Designing a nanobody against a bacterial MmcQ/YjbR family DNA-binding protein

Target, a bacterial MmcQ/YjbR family DNA-binding protein: MAKAKRHTPRKTKAKRGVNYARVQEIARELPGVEDSTSYGTPALKVRGTLLARLKEDGETLVLKTTFTDRELLLGAAPDVFYLTDHYLKYPWILVRLPQIDESFLRELMAEAWQLSAPASLVKEREKG

Starting nanobody, numbered sequentially rather than by an antibody scheme: QVQLVESGGGLVQAGDSLRLSCAASGLNFREIVMGWFRQAPGREREFVASIGYDGDTNYGTDSVKGRFAISRDNAKNTMYLQMNSLKPEDTAVYYCAARSLDPSAPKPIYWGQGTQVTVSS

Co-folded model of the target and the binder:
Amino acid sequence: MAKAKRHTPRKTKAKRGVNYARVQEIARELPGVEDSTSYGTPALKVRGTLLARLKEDGETLVLKTTFTDRELLLGAAPDVFYLTDHYLKYPWILVRLPQIDESFLRELMAEAWQLSAPASLVKEREKG
Amino acid sequence: QVQLVESGGGLVQAGDSLRLSCAASGLNFREIVMGWFRQAPGREREFVASIGYDGDTNYGTDSVKGRFAISRDNAKNTMYLQMNSLKPEDTAVYYCAARSLDPSAPKPIYWGQGTQVTVSS
């Protein structure tokens, strides 16, 4: 692939969007991630620790993050990211899957994995 | 090399205004979100406000809404925080932060060194 300049001038939604099946495919690339359930909906865990879960609407992913990154992301793309009062005190962000670019979701999932995975597993991946 | 340089802090009296600036270099300014955090002595760092490239904003506490306004000048790679009607409880070190939205870029959240704002009663 030629080295093309990456450019997203309007945080546009053209050709964007993922469904949960695609989320699961991305998750399979991360060491130790398993499909599971949480509160009656599909979830992703790494070695038993919750990394993400699908909301009951089938289109919103609850994803592990840091408080700092969450607040920055909410300012950047409110059409993609949001928060409800339930999550205010917990380090999670809500992602509207139909609105997110797949490449950015992949990055966020890798970060969520790094926050959730055991230190030994994180260390193995950093040996890249 | 990424640099975030804050300026505009100082000692002021209650009721005064200040304008903080954060000049960014070493990043593709078009694809970053910028924000302000503050930390008072003995307290945890607190989110103040953030702004995306297209001007979307997020504000932290109700105590700053209506008094503080975040903005950015994309031509100058600079973010601002206009702080009006300052109160002693606004006393803190104010930190500039930046996060890249480009999946191909390094992904740390970058921090400035901070600028002190002191509001005397």
């Amino acid at each position: 692939m030629a080295k093309a300049k990456r450019h997203t001038p309007r945080k546009t939604k053209a050709k964007r969007g993922v469904n949960y099946a695609r989320v699961q495919e991305i998750a399979r690339e991360l060491p130790g991630v398993e499909d599971s359930t949480s509160y009656g909906t599909p979830a992703l865990k790494v070695r038993g620790t919750l990394l993400a879960r699908l909301k009951e609407d089938g289109e919103t992913l609850v994803l592990k993050t840091t408080f700092t990154d969450r607040e920055l992301l909410l300012g950047a793309a409110p059409d993609v990211f949001y928060l409800t009062d339930h999550y205010l005190k917990y380090p999670w962000i809500l992602v509207r899957l139909p609105q997110i670019d797949e490449s950015f979701l992949r990055e966020l999932m890798a970060e969520a994995w790094q926050l959730s995975a055991p230190a030994s597993l994180v260390k193995e991946r950093e040996k890249g | 090399q990424v640099q975030l340089v804050e300026s505009g802090g100082g000692l002021v009296q209650a009721g005064d205004s200040l304008r903080l600036s954060c000049a960014a270099s070493g990043l593709n300014f078009r694809e970053i979100v910028m924000g302000w955090f503050r930390q008072a002595p003995g307290r945890e760092r607190e989110f103040v406000a953030s702004i995306g490239y297209d001007g979307d904003t997020n504000y932290g506490t109700d105590s700053v809404k209506g008094r503080f306004a975040i903005s950015r000048d994309n031509a100058k790679n600079t973010m601002y925080l206009q702080m009006n009607s300052l109160k002693p409880e606004d006393t803190a070190v104010y930190y500039c932060a930046a996060r890249s939205l480009d999946p191909s870029a390094p992904k740390p959240i970058y921090w400035g060194q901070g600028t002190q704002v002191t509001v005397s009663s």

All structures and outcomes here are a model's predictions, plausible but untested by experiment.

Round 1. Q: Does I51T/G52L weaken binding relative to the starting design, our first template? A: Yes, predicted binding is far weaker, with no reliable pose. The binder's CDR2 residues Ile51 and Gly52 both graze target Gly75. Leucine may not fit where glycine sat, though either replacement could be responsible.

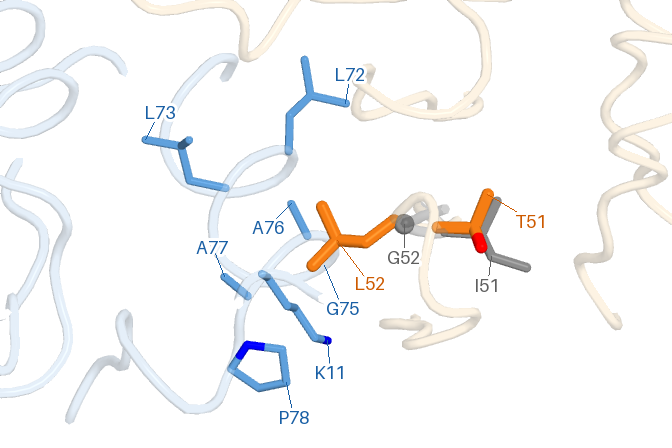
I51T/G52L laid onto the template's pose near target Gly75 and Ala76, with old side chains gray, new ones orange and target residues blue. The close-ups each come from a single predicted structure, whose polar contacts are dashed; the discussion ignores those that don't recur across predictions.

Round 2. Q: Does G35F/D102Y hold the target more tightly? A: Seemingly not; its modelled grip loosens drastically, and it finds no settled position. Binder Gly35 in CDR1 brushes target Leu72, and Asp102 in CDR3 brushes target Glu107. A new aromatic ring may crowd the interface, particularly in place of glycine.

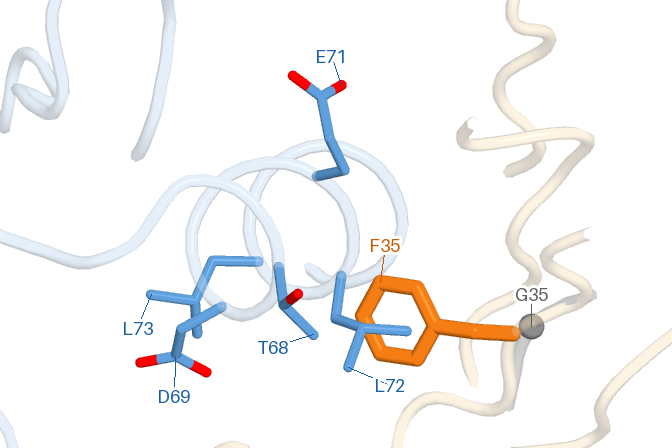
G35F laid onto the template's pose near target Thr68, Glu71 and Leu72.

Round 3. Q: How does D56V compare with the template in affinity? A: It is predicted to fall short. Asp56 in CDR2 rests against target Pro78, which valine only skims. Binder Arg99 gains contact with target Leu73, but binder Ser50 and Asn58 both lose hydrogen bonds to the target's Glu71 backbone. A branched, nonpolar residue may unsettle this loop.

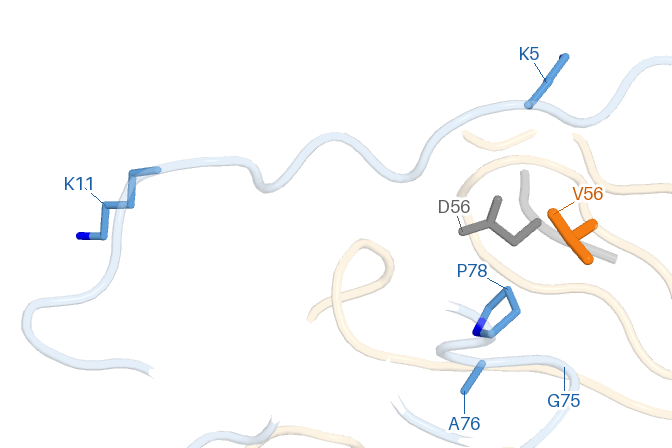
D56V beside target Gly75, Ala76 and Pro78.

Round 4. Q: Does R30P/D56N make a weaker binder? A: Not weaker, just about equivalent in the prediction, so the template stays. CDR1 position 30 has no lasting target contact before or after. Binder Asn56 touches target Pro78 only lightly, as valine did, suggesting that polarity matters more here than close packing.

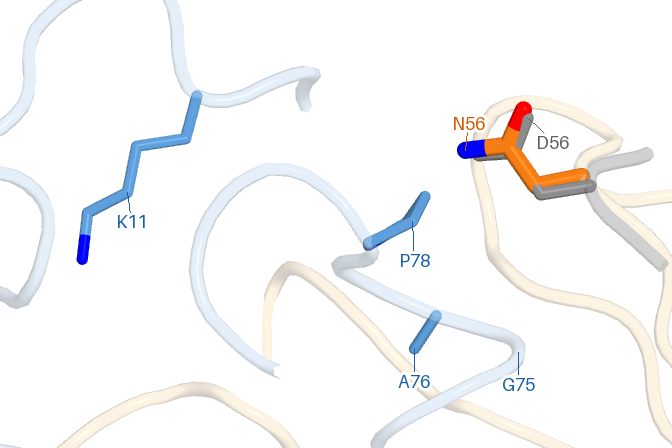
D56N beside target Gly75, Ala76 and Pro78.

Round 5. Q: Does P108I tighten the hold? A: Seemingly yes; predicted binding improves, and this becomes the template. Neither residue at this CDR3 position steadily touches the target, and binder Arg99 actually loses its contact with target Leu72 and its salt bridge to target Glu111. The contacts do not explain the gain.

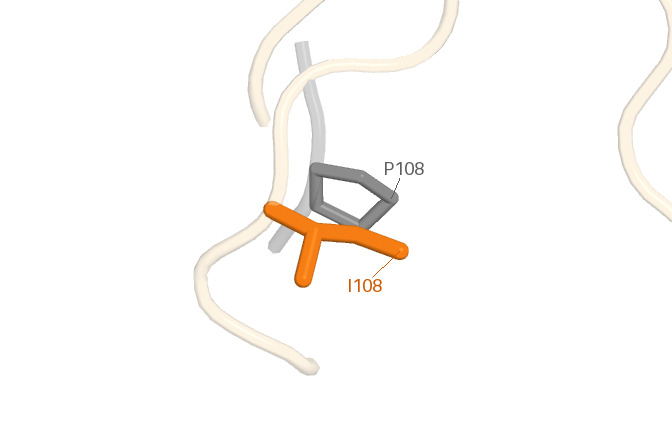
P108I, with no target residue near enough to draw.

Round 6. Q: How does S50G measure up against the template? A: Its predicted affinity falls far short, with no convincing pose. Ser50 in CDR2 hydrogen-bonds to the target's Glu71 backbone and sits against target Leu72. Glycine removes the side chain and adds flexibility, so this serine probably serves as an anchor.

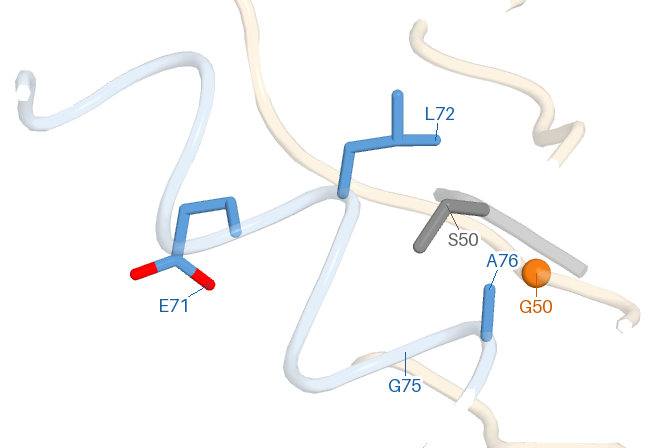
S50G near target Glu71, Leu72 and Gly75.

Round 7. Q: Does R30G weaken the binder? A: Yes, weaker binding is predicted. In this template, binder Arg30 leans on and hydrogen-bonds to target His7, contacts that glycine loses. That may be the cost, although Arg30 had no steady partner in round 4, when proline was tolerated. Glycine might also loosen CDR1.

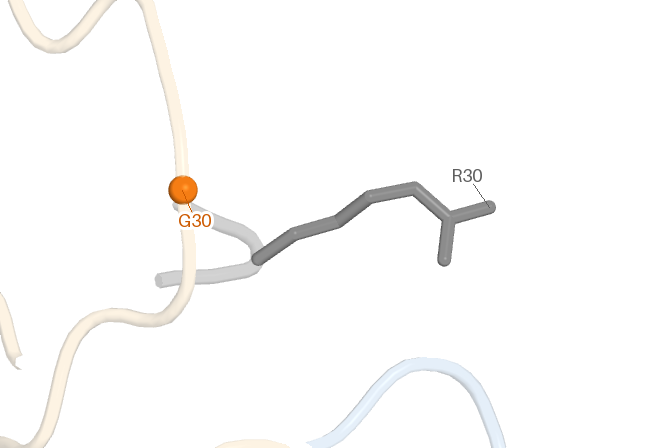
R30G, with the old binder laid onto the new pose and no target residue close enough to show.

Round 8. Q: Does R30Y/N58E grip more firmly? A: Seemingly not; the computed grip is far looser and the pose uncertain. The binder gives up Arg30, which met target His7, and CDR2's Asn58, which hydrogen-bonded to target Glu71 and touched target Leu74. Two neighboring glutamates may repel, but the replacements' effects cannot be separated.

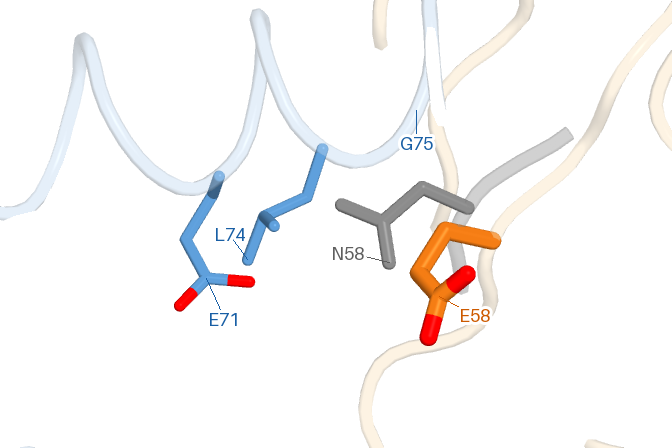
N58E near target Glu71, Leu74 and Gly75.

Round 9. Q: Where does N58T/L101E stand relative to the template? A: Far below it in predicted affinity, without a dependable pose. Threonine may not reproduce binder Asn58's hydrogen bonds to target Glu71. In CDR3, glutamate puts a charge where Leu101 met the target's nonpolar Ala76 and Phe104. Either could hurt.

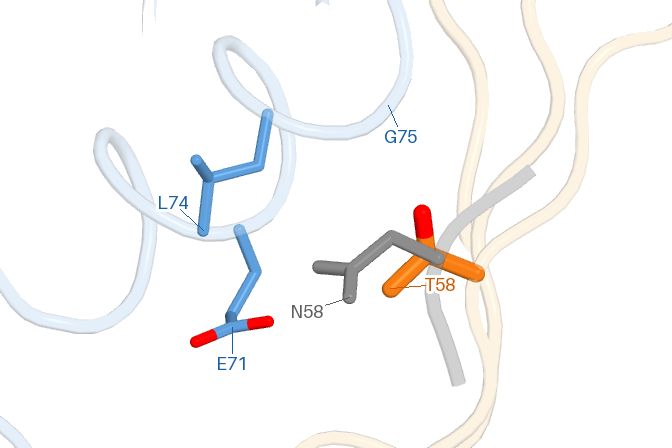
N58T near target Glu71, Leu74 and Gly75.

Round 10. Q: Is D54S a weaker binder? A: No, it is predicted to be roughly equal, and the template is unchanged. Asp54 in CDR2 only grazes target Arg10, and serine finds no steady partner, so this negative charge appears dispensable.

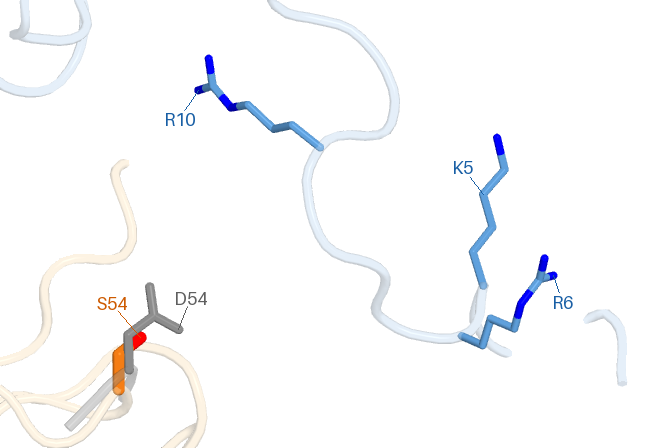
D54S near target Lys5, Arg6 and Arg10.

Round 11. Q: Does V33A hold on more tightly? A: The model says yes, and it becomes the template. Val33 in CDR1 contacts target Leu72 and Ala76, while alanine keeps only Leu72. The pose shifts, bringing binder Pro103 against target Phe104 and taking binder Ile109 off target Leu72. A smaller side chain may let the nanobody settle better against the helix.

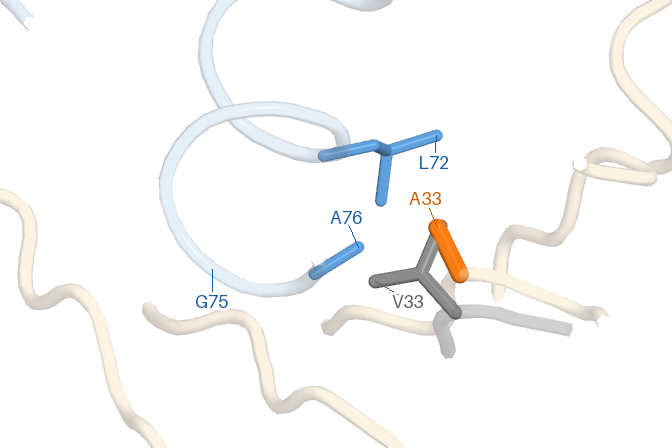
V33A beside target Leu72, Gly75 and Ala76.

Round 12. Q: How does E31S/N58Y compare in affinity? A: It is predicted to outperform the template, and both replacements carry forward. CDR1 position 31 has no steady target contact either way. Binder Tyr58 trades asparagine's hydrogen bonds for packing against target Glu71 while still touching target Leu74, and binder Ile109 regains target Leu72. The broad ring plausibly helps, though this round does not isolate it.

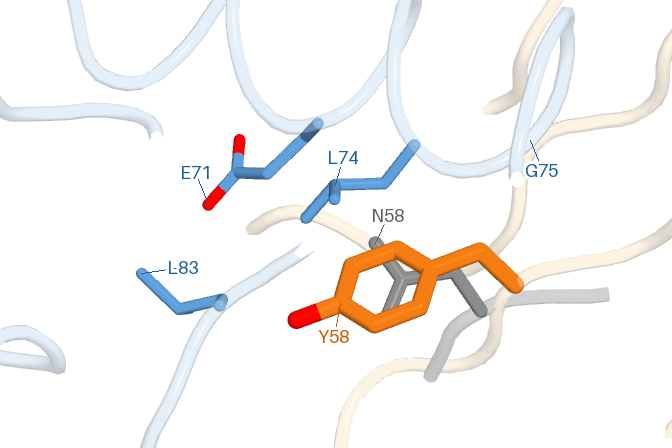
N58Y beside target Glu71, Leu74 and Leu83.

Round 13. Q: Does D56S/P106R weaken binding? A: It is predicted to strengthen it, in fact, making this the template. Binder Ser56 stays against target Pro78 and adds a hydrogen bond to the target's Gly75 backbone. Arg106 in CDR3 only brushes target Glu111, but its neighbor Lys107 now rests against that residue and forms a salt bridge with target Asp69. Binder Leu101 loses target Phe104. Both the hydrogen bond and the charge pairing could contribute.

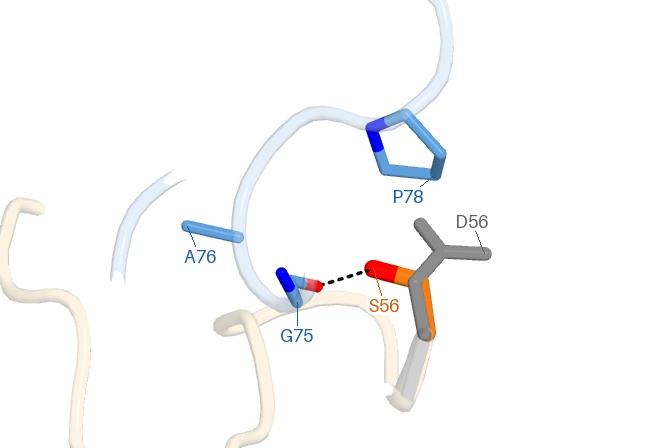
D56S beside target Gly75, Ala76 and Pro78.

Round 14. Q: Does Y58N give a tighter hold? A: Seemingly not; the predicted grip loosens, so binder Tyr58 stays. Asparagine restores its hydrogen bonds to target Glu71, but binder Ser50 loses one to the target's Gly75 backbone. This lone replacement suggests that tyrosine's packing is worth more here than asparagine's hydrogen bonds.

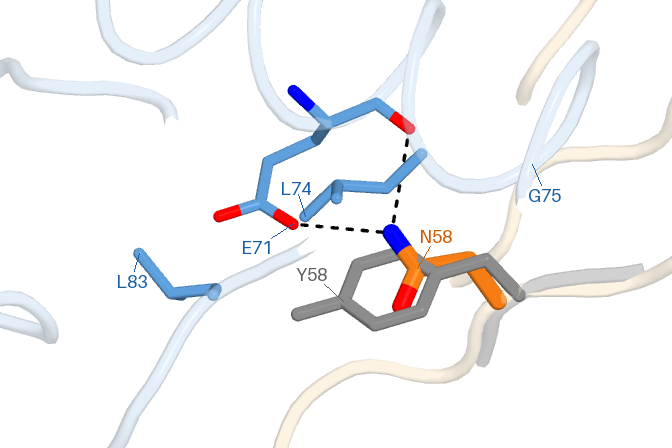
Y58N beside target Glu71, Leu74 and Leu83.

Round 15. Q: How does G35F/G52Y fare against the template? A: Its computed affinity is far lower, and no trustworthy pose emerges. Binder Gly35 lies by target Leu72, while binder Gly52 now shares a backbone-to-backbone hydrogen bond with target Gly75. As in rounds 1 and 2, bulk probably blocks a close approach, though neither glycine is replaced alone.

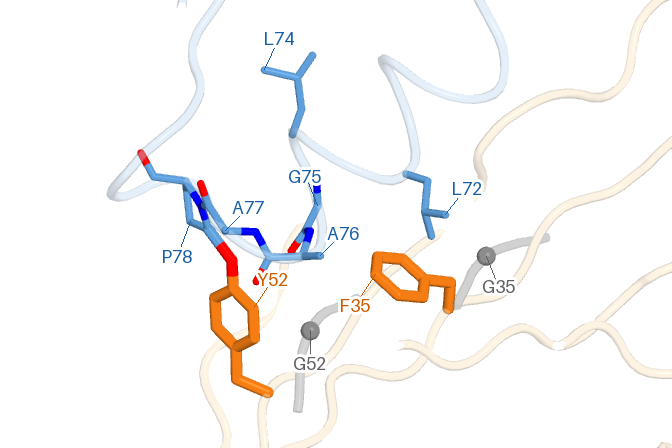
G35F/G52Y near target Leu72, Gly75 and Ala76.

Round 16. Q: Does S50K/Y58F make a weaker binder? A: Yes, far weaker in the prediction, with no clear pose. Binder Ser50 hydrogen-bonds to the backbone of target Glu71 and Gly75, in a space that lysine probably overfills. Binder Phe58 keeps an aromatic ring, making S50K the likelier, though unproven, cause.

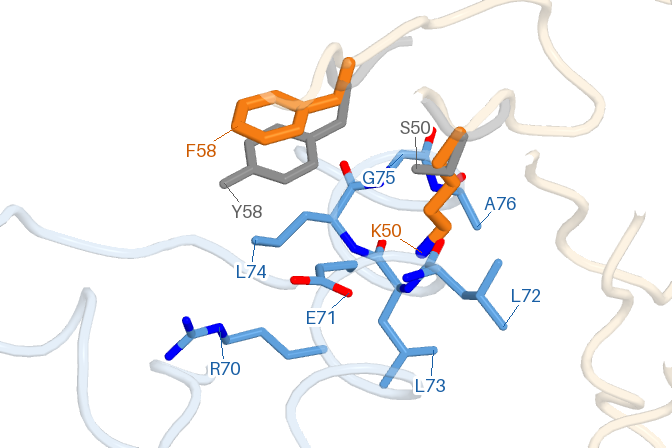
S50K/Y58F laid onto the template's pose near target Glu71, Leu74 and Gly75.

The best design comes from round 13. It carries E31S/V33A/D56S/N58Y/P106R/P108I and is predicted to bind far better than the start, with a confidently modelled interface.

Final sequence: QVQLVESGGGLVQAGDSLRLSCAASGLNFRSIAMGWFRQAPGREREFVASIGYDGSTYYGTDSVKGRFAISRDNAKNTMYLQMNSLKPEDTAVYYCAARSLDPSARKIIYWGQGTQVTVSS

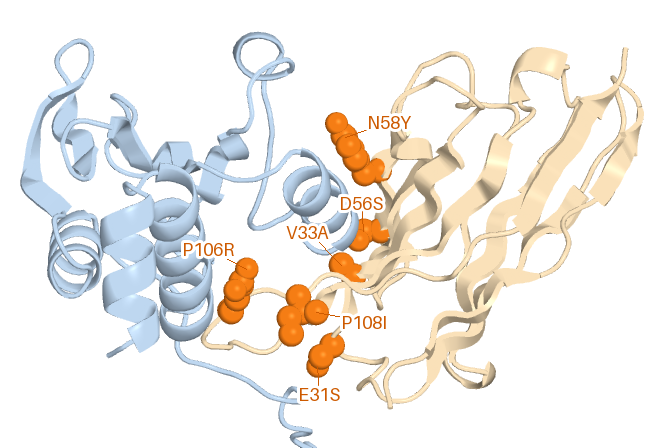
The final complex, with the target pale blue, the binder pale orange and side chains that differ from the start as orange spheres.

The predictions favor a binder that fits closely against the target helix from Thr68 to Ala76. On the binder, that means small residues at Ala33, Gly35 and Gly52, serines at 50 and 56 to hydrogen-bond with the helix backbone, and tyrosine at 58 to cover target Glu71 and Leu74. The binder's Phe37, Phe47, Ile109 and Trp111 add hydrophobic packing around target Thr68, Glu71 and Leu72.

They also favor positive charge in CDR3, where Arg99 and Lys107 meet the target's acidic Asp69, Glu107 and Glu111, and isoleucine over proline at binder position 108. Single replacements in the binder argue against glycine at 30 or 50 and valine at 56. Paired ones warn, less certainly, against bulk at 35, 50 or 52 and glutamate at 58 or 101.